A phenylalanine on a helix of the target sits at the centre of this site, with a second one a turn further along and an exposed strand edge nearby. The target is a disease resistance R13L4/SHOC-2-like LRR domain-containing protein, and the binder is a 63-residue minibinder with one helix and four strands. Structures and binding effects alike are computed, judged from a predicted interface rather than measured.

Target sequence: MSKSLKKIVEESREKNIMEVDMCERGISNMLDIPGLFSLSHITQLVLSHNKLTSVPPNIADLRNLEVLNFFNNQIEDLPTQISSLQKLKHLNLGMNRLNTLPRGFGSLPALEVLDLTYNNLNEKSLPGNFFYLTFMEDTCRQILNLQKRTTTSPKRSAVNL

Starting binder: PTPEEVDQAVRQGIRTVRQGEDAEVSFRAGDDRYTAQLFEKDGVAHIDFYKNGELKMEIIMNL

Co-folded model of the target and the binder:
Amino acid sequence: MSKSLKKIVEESREKNIMEVDMCERGISNMLDIPGLFSLSHITQLVLSHNKLTSVPPNIADLRNLEVLNFFNNQIEDLPTQISSLQKLKHLNLGMNRLNTLPRGFGSLPALEVLDLTYNNLNEKSLPGNFFYLTFMEDTCRQILNLQKRTTTSPKRSAVNL
Amino acid sequence: PTPEEVDQAVRQGIRTVRQGEDAEVSFRAGDDRYTAQLFEKDGVAHIDFYKNGELKMEIIMNL
């Protein structure tokens, strides 16, 4: 028997529970979950297997998140504020309806794993400089050397810059 | 290299993986060496990002 969403939030607040699981609860709108965005202490939020179509900018209020799981929803876009999650290490967006990612998305400084499988994405639909920003976790270091491409020892093919 | 050159190289790497080959993109910026290793595993593309030989991030996406 699953607890109500309100009770899950209340227990997290009262007992300082860092990991909140709301998997498979038929959730269409995160703003309908009372008090969710007040849980600034949590490090893990699981909302997999729901009916979300978007993520509100309020996600940035959960500033201590390390794991955010939206696997298997109907998400069509993400707010630019998701990039402010400074501690986010694992972001699962698999099995959604994404056509692109917000500008600046590749600048999540702590991100270690990004799952984009089973969306409407390919190498052409991602915003400009997405992969460059992914390399450059610290944007304060924007020193770029113009170098000829070089080849390393690849298995089959390589592009060295 | 320019941000655009780096970005285009990784996109070409994804196309290479889609054709059944592994790919690698490398460049230097300042004293640091950056590498993306691109490969297929279990039917999906993996892009592993390294800085100075240390794995920093992985992106998983469709072929």

Residues numbered up to 63 belong to the binder, and those above 100 to the target. At the start, the binder's helix and sheet enclose Phe131 and Phe135. Its fourth strand pairs with the target's backbone from Glu112 to Leu116, its first strand pairs near Val159, and arginines on its helix face Glu123. Each design is made from the best one so far, called the template, and compared with it.

## Design 1: F27I, N62D

Phe27, on the first strand, lies against Phe135, Met136 and Leu161. Asn62, in the tail, touches Thr117 and hydrogen-bonds to the Tyr118 backbone. With F27I and N62D, predicted binding comes out stronger than for the starting design, and both enter the template.

Ile27 keeps Phe135 and Met136, Asp62 adds a bond to the Asn119 backbone, and Lys51 gains a salt bridge with Asp138. A carboxylate is well suited to accepting bonds from backbone amides, which may secure the tail, though either mutation could be responsible.

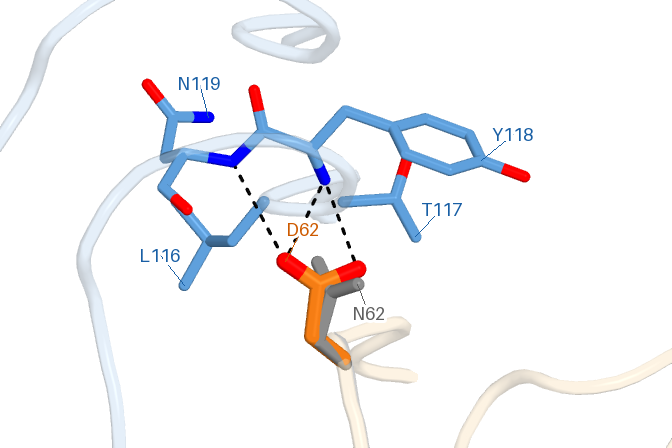
N62D, with the old side chain in gray, the new one in orange and target residues Leu116 to Asn119 in blue. The close-ups each come from a single predicted structure, whose polar contacts are dashed; the text goes by what most predictions agree on, which may be fewer bonds.

## Design 2: V10A, Y34H

Val10, on the helix, touches Phe131 and Phe135, while Tyr34, on the second strand, covers Phe135 and Met136. Computed binding after V10A and Y34H is much weaker.

The binder shifts, Ala10 retains only Phe131, His34 retains only Phe135, and Ile27 loses Met136. Both replacements are smaller and probably leave this hydrophobic patch poorly covered.

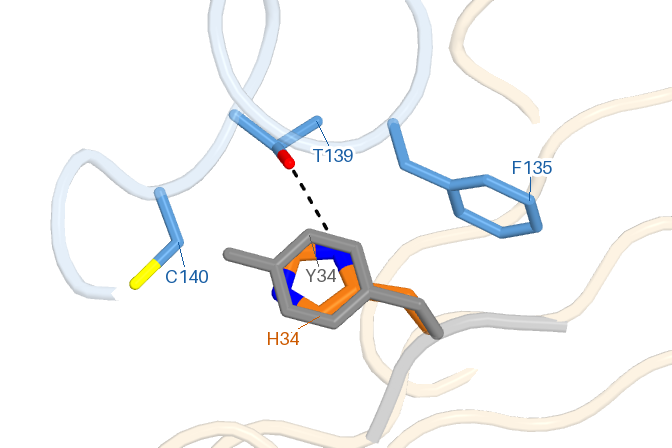
Y34H near Phe135, Thr139 and Cys140, with the old binder laid onto the new pose.

## Design 3: R11N, T35W

Arg11, on the helix, rests against Glu123 and Phe131 and bonds to the backbone of Glu123, Leu126 and Pro127. Thr35, on the second strand, only grazes Phe135. Together, R11N and T35W weaken predicted affinity.

Asn11 touches Glu123 alone, and Trp35 remains peripheral. Asparagine is probably too short to span the gap between the target's loop and Phe131.

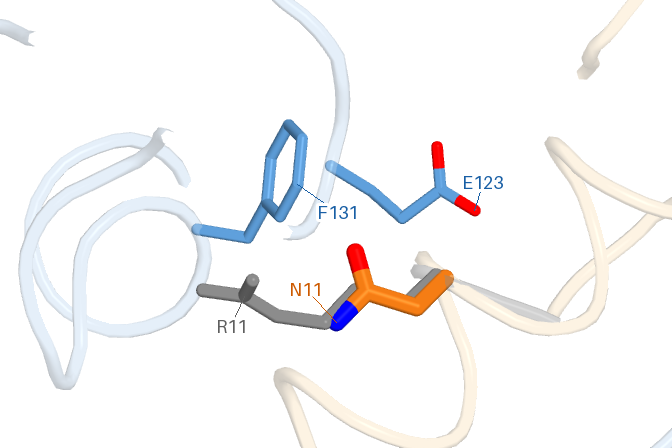
R11N beside Glu123 and Phe131, with the old binder laid onto the new pose.

## Design 4: V10I, A29G

Val10 contacts both central phenylalanines, and Ala29, on the first strand, brushes Met136. Modelled with the target, the V10I and A29G variant seems no different as a binder, so the template stands.

Ile10 holds Phe131 but not Phe135, and Gly29 skims Thr139. Ser26 gains a bond to Asn160 while the Lys51 salt bridge disappears. Isoleucine preserves valine's branched, nonpolar character, which may explain the tolerance.

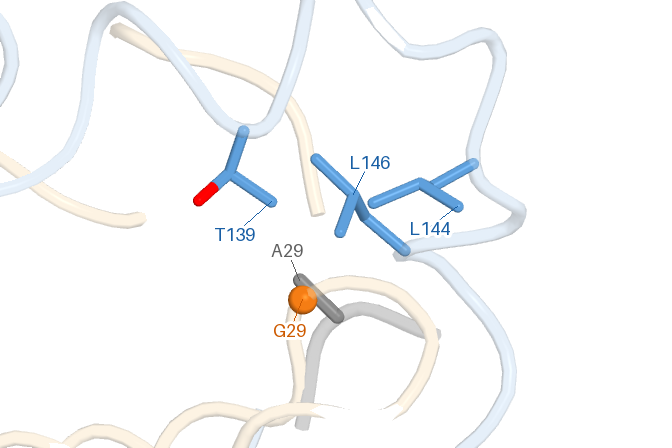
A29G near Thr139, Leu144 and Leu146, with the old binder laid onto the new pose.

## Design 5: F49Q, M61V

Phe49, on the third strand, lies against Thr134 and Phe135, and Met61, on the fourth, touches Asn122. In the presence of F49Q and M61V, modelled binding appears diminished.

Gln49 keeps both neighbours and hydrogen-bonds to Thr134 and the Phe135 backbone, while Val61 meets Leu116. Asp62 loses its Asn119 bond and Arg18 its salt bridge to Glu123. The new polar bonds may not repay the loss of an aromatic ring in hydrophobic surroundings.

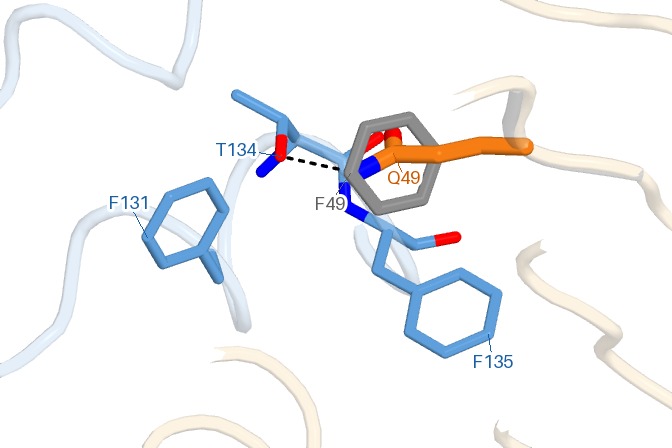
F49Q beside Phe131, Thr134 and Phe135, with the old binder laid onto the new pose.

## Design 6: V10F, R11L, M57H

Val10 and Arg11 share Phe131, with Arg11 also bonding to the Glu123 loop. Met57, on the fourth strand, sits among Leu111, Glu112, Leu114 and Thr134. With V10F, R11L and M57H, predicted binding comes out far weaker than for the template.

Phe10 still touches both phenylalanines, but Leu11 reaches only Glu123. His57 trades much of the nonpolar packing for backbone bonds to Leu111 and Thr134. Crowding at 10, lost reach at 11 and polarity at 57 could all contribute.

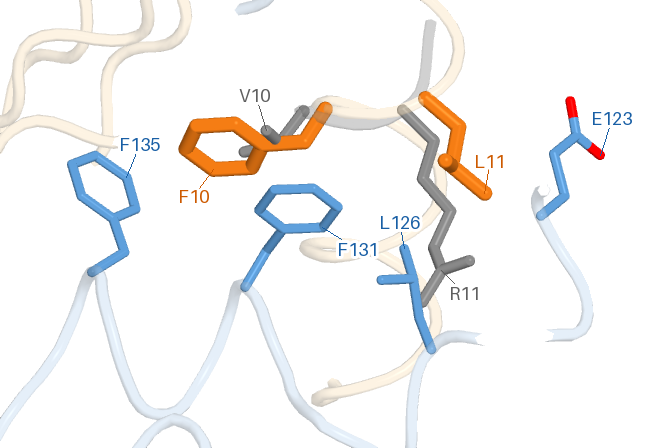
R11L and V10F among Glu123, Leu126, Phe131 and Phe135, with the old binder laid onto the new pose.

## Design 7: I14G, R15F, D62S

On the helix, Ile14 touches Glu123 and Phe131, and Arg15 forms a salt bridge with Glu123. Asp62 bonds to the backbone of Tyr118 and Asn119. Expected binding after I14G, R15F and D62S is much weaker.

The complex cannot be placed reliably, so new contacts are unknown. The mutations remove packing and charged groups at once, and glycine may also loosen the helix.

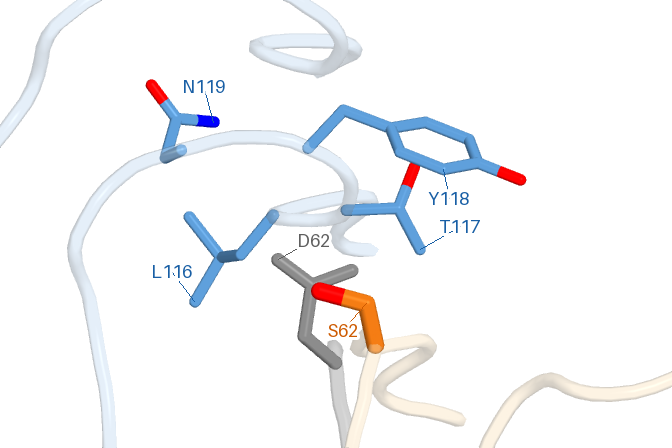
D62S near Leu116 to Asn119, with the variant laid onto the earlier design's pose.

## Design 8: R11E, R15E

Arg11 and Arg15 both face the acidic Glu123, through backbone bonds and a salt bridge respectively. R11E and R15E sharply reduce predicted affinity.

Glu11 touches Glu123 and Lys124 without the backbone bonds, and Glu15 puts a negative charge close to Glu123. The binder moves, with Ile14 leaving Phe131 and both Ile27 and Ala36 leaving Phe135. Repulsion plausibly disturbs the neighbouring hydrophobic contacts.

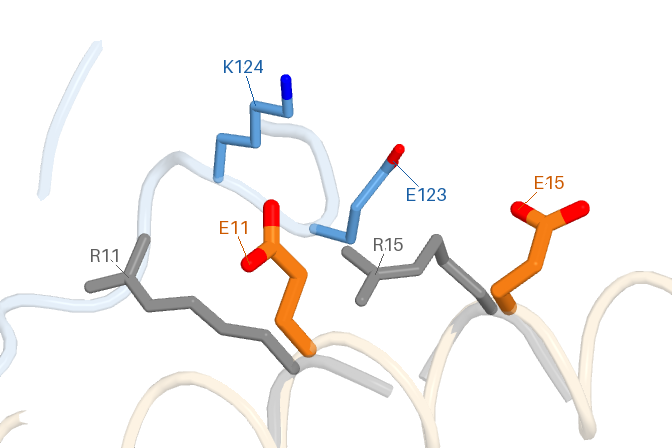
R11E and R15E beside Glu123 and Lys124, with the old binder laid onto the new pose.

## Design 9: E4D, R11W, M57L

Glu4, early in the helix, grazes Asn129. Arg11 links the Glu123 loop to Phe131, and Met57 touches Leu111, Glu112, Leu114 and Thr134. The E4D, R11W and M57L variant is modelled as a stronger binder and becomes the template.

Trp11 lies against Asn122, Glu123, Leu126 and Phe131. Leu57 keeps its neighbours except Leu114, and Asp4 stays marginal. The pose shifts, giving Asp7 further backbone bonds and costing Arg18 its salt bridge. The broad indole probably fills the space that the shorter residues tried at 11 could not, although its effect is not isolated.

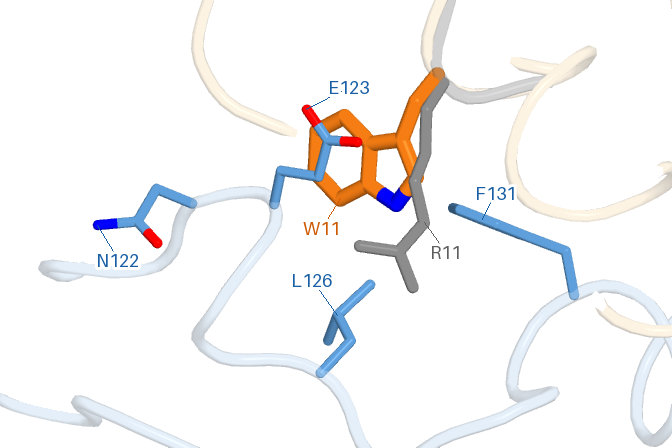
R11W among Asn122, Glu123, Leu126 and Phe131, with the old binder laid onto the new pose.

## Design 10: Y34F, I47K

Tyr34 covers Phe135 and Met136, and Ile47, on the third strand, contacts Phe131. In the presence of Y34F and I47K, computed binding appears greatly diminished.

No dependable arrangement of the complex emerges. Burying lysine's charge against Phe131 seems a likelier cause than removing the tyrosine hydroxyl, but the two are not tested separately.

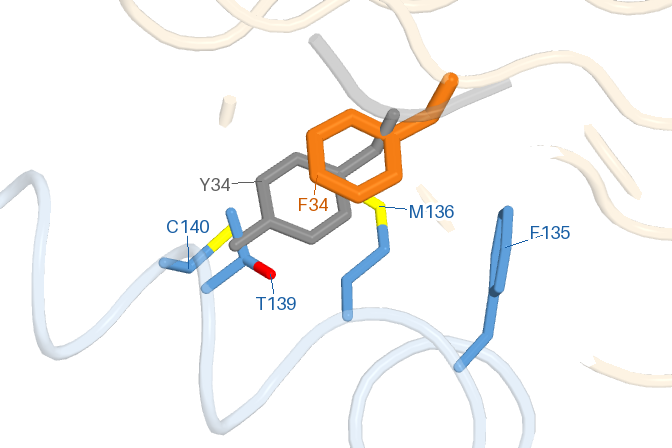
Y34F near Phe135, Met136, Thr139 and Cys140.

## Design 11: W11R, A36L, V44I

Trp11 sits between the Glu123 loop and Phe131. Ala36, on the second strand, only brushes Phe135, and Val44, on the third, touches Thr117. With W11R, A36L and V44I, predicted binding comes out far weaker than for the template.

Arg11 bonds to the loop backbone again but misses Phe131, which Leu36 now reaches. Ile44 keeps Thr117. The binder shifts, and Asp7 loses its bonds to Asn129 and Phe130. Since arginine served in earlier templates, crowding by Leu36 may account for part of so large a drop.

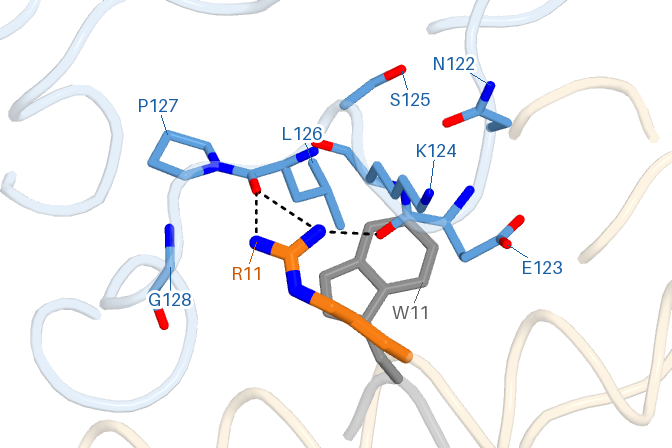
W11R beside the target loop from Asn122 to Gly128.

## Design 12: E24L, M61F

Glu24, on the first strand, pairs through its backbone with Ser157 and Val159. Met61 now lies only loosely near Leu116, Thr117 and Phe131. Modelled binding after E24L and M61F is weaker.

Leu24 preserves the pairing and adds Ala158, while Phe61 meets Leu116 and Leu121. These added contacts do not explain the decline.

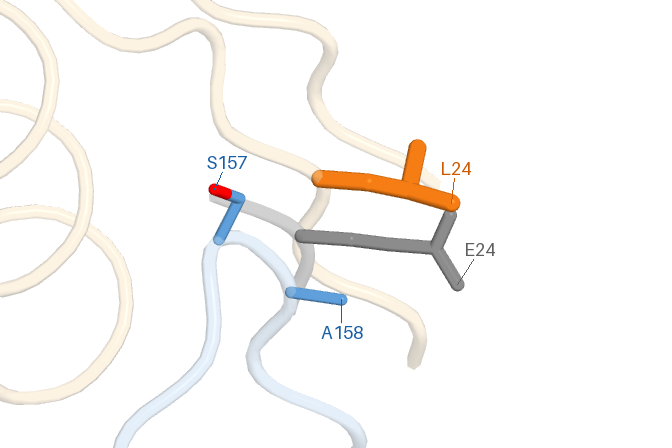
E24L beside Ser157 and Ala158.

## Design 13: F49M, D62Y

Phe49 contacts Phe131 and Phe135 in this template, while Asp62 touches Thr117 and bonds to the Tyr118 and Asn119 backbone. F49M and D62Y lower predicted affinity substantially.

Met49 retains both phenylalanines. Tyr62 rests against Thr117 and Tyr118 but makes neither backbone bond. Losing that polar anchor is a likely cost, and flexible methionine may be a poor substitute for a rigid ring.

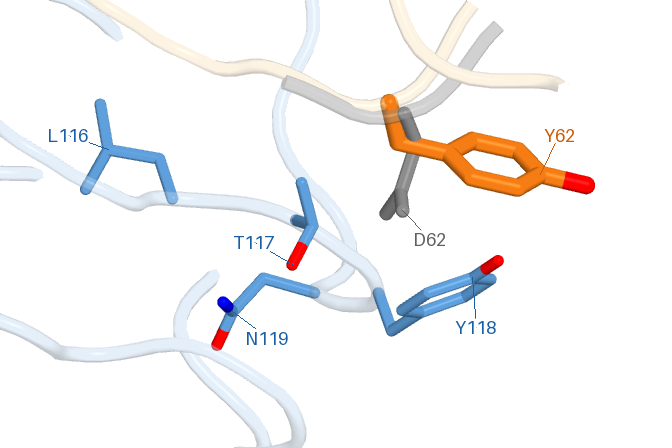
D62Y beside Leu116, Thr117, Tyr118 and Asn119.

## Design 14: L57N, E58K

On the fourth strand, Leu57 touches Leu111, Glu112 and Thr134, and Glu58 pairs through its backbone with Glu112 and Leu114. The L57N and E58K variant, modelled in the complex, seems a weaker binder.

Lys58 leaves the pairing intact. Asn57 keeps Glu112 and bonds to the Thr134 backbone but loses Leu111. As with histidine earlier, a polar group at 57 seems a poor exchange for hydrophobic packing.

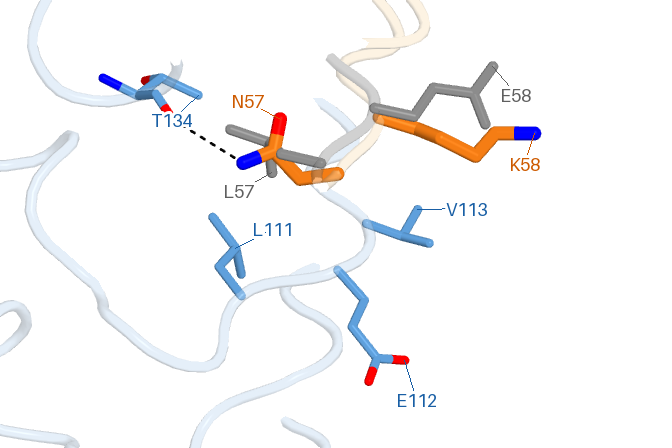
L57N and E58K beside Leu111, Glu112, Val113 and Thr134.

## Design 15: V10I, D32S

Val10 now touches only Phe131, and Asp32, on the second strand, has no lasting contact with the target. In the presence of V10I and D32S, predicted binding appears unaffected, and the template is retained.

Ile10 keeps Phe131 and Ser32 stays unengaged. This again suggests that position 10 has room for an extra carbon but gains little from it.

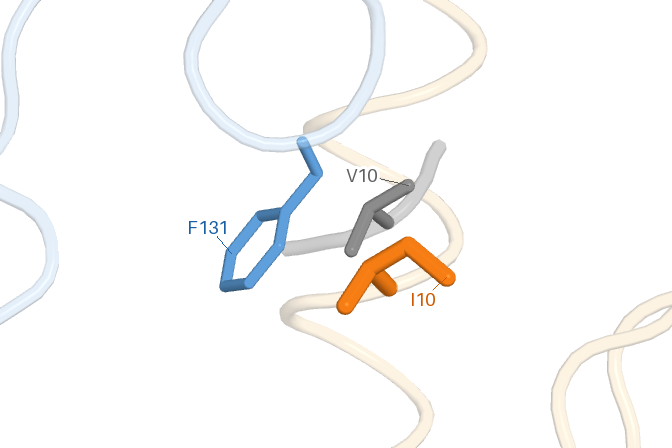
V10I beside Phe131.

## Design 16: D7E, Q37D

Asp7, on the helix, bonds to the backbone from Asn129 to Tyr132, at the start of the target's helix. Gln37, on the second strand, hydrogen-bonds to Arg156. With D7E and Q37D, computed binding comes out weaker than for the template.

Glu7 keeps the backbone bonds except that to Asn129. Asp37 loses Arg156 despite its complementary charge, perhaps because it is too short. That loss, or a poorer fit of the longer acid at 7, could explain the result.

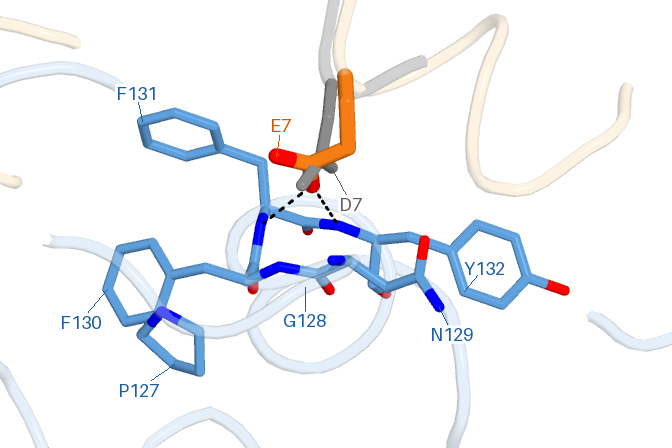
D7E beside the target segment from Pro127 to Tyr132.

## Design 17: V10E, E21D, Q37L

Val10 contacts Phe131, Glu21 grazes Ser157 from the loop after the helix, and Gln37 bonds to Arg156. Predicted binding after V10E, E21D and Q37L is much weaker.

The modelled placement is too uncertain to show contacts. A carboxylate forced against Phe131 is the leading suspect, and leucine cannot replace the hydrogen bond at 37.

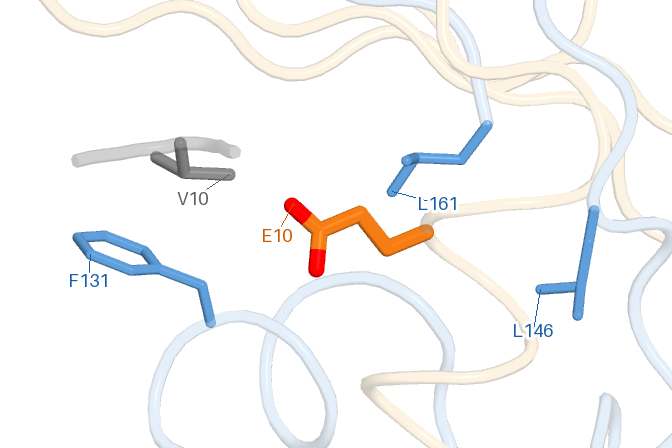
V10E near Phe131, Leu146 and Leu161, with the variant laid onto the earlier design's pose.

## Design 18: D4S, Y34R

Asp4 makes only glancing contact with Asn129, and Tyr34 covers Phe135 and Met136. D4S and Y34R leave expected affinity about as it is, so neither is carried forward.

Ser4 remains marginal, while Arg34 keeps both neighbours and bonds to the Phe135 backbone. Its long side chain apparently supplies the coverage that histidine did not, suggesting that reach matters more here than aromaticity.

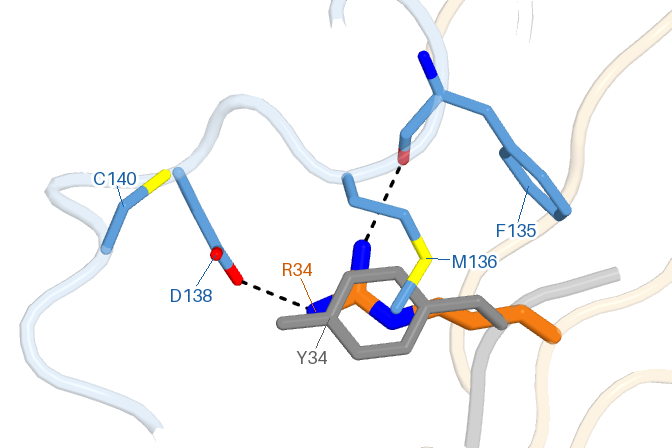
Y34R near Phe135, Met136, Asp138 and Cys140.

## Design 19: D7A, I14M

Asp7 bonds to the backbone from Asn129 to Tyr132, and Ile14 touches Phe131. The D7A and I14M variant is modelled as a stronger binder and becomes the template.

Ala7 only skims Gly128, and Met14 has no persistent target contact, so their own contacts do not explain the gain. The pose shifts, bringing Val6 onto Phe131 and Leu57 onto Val113, and restoring the salt bridge between Lys51 and Asp138. Removing a partly buried charge may let the binder settle better, but neither mutation can take sole credit.

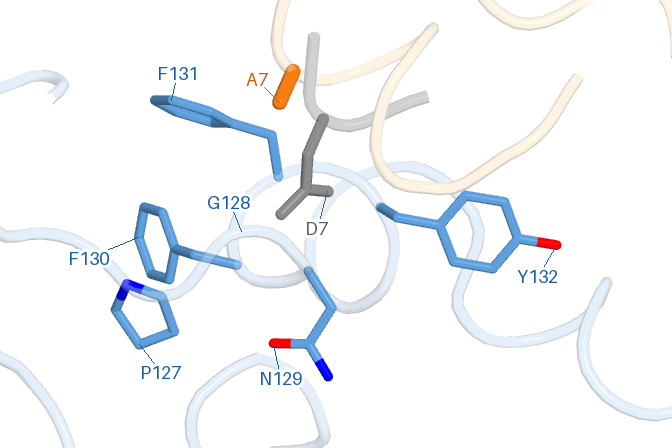
D7A beside the target segment from Pro127 to Tyr132.

## The resulting binder

Design 19 is the best overall, with a confidently modelled interface and far stronger predicted binding than the start. It carries E4D, D7A, R11W, I14M, F27I, M57L and N62D.

Final binder: PTPDEVAQAVWQGMRTVRQGEDAEVSIRAGDDRYTAQLFEKDGVAHIDFYKNGELKLEIIMDL

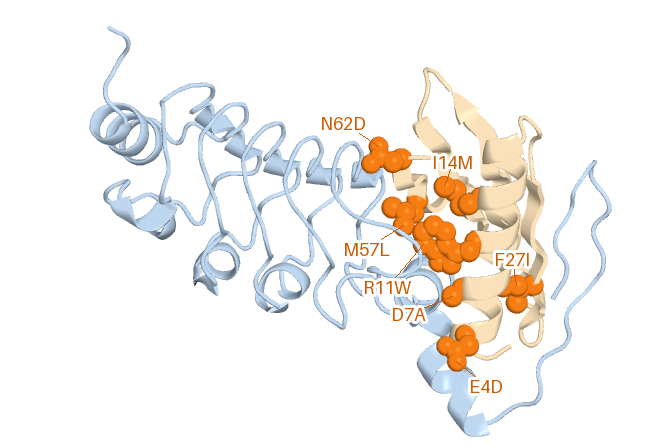
The whole final complex, with the target in pale blue, the binder in pale orange and the side chains that differ from the start as orange spheres.

## What the target wants

The predictions favor a nonpolar enclosure for the target's Phe131 and Phe135, built from the binder's Val6, Val10, Trp11, Ile27, Tyr34, Ala36, Ile47, Phe49 and Ile59. They favor valine or isoleucine at 10, a broad side chain at 11 that reaches from the Glu123 loop to Phe131, and phenylalanine at 49. Position 34 suits a long residue, tyrosine or arginine, that covers Phe135 and Met136. Position 7 can be small and uncharged.

Along the target's strand edge, the favored designs keep backbone pairing through 58 and 60, leucine or methionine at 57, and aspartate at 62 bonding to Tyr118 and Asn119. Backbone pairing from 24 to Val159 and salt bridges from Arg15 to Glu123 and Lys51 to Asp138 complete the rim. Positions 4 and 32 appear tolerant.

The predictions disfavor charges against Phe131, acids facing Glu123, short residues at 11, added bulk at 36, and polar replacements at 49 or 57, even when these add hydrogen bonds. Because the mutations come in groups, each of these preferences remains an inference.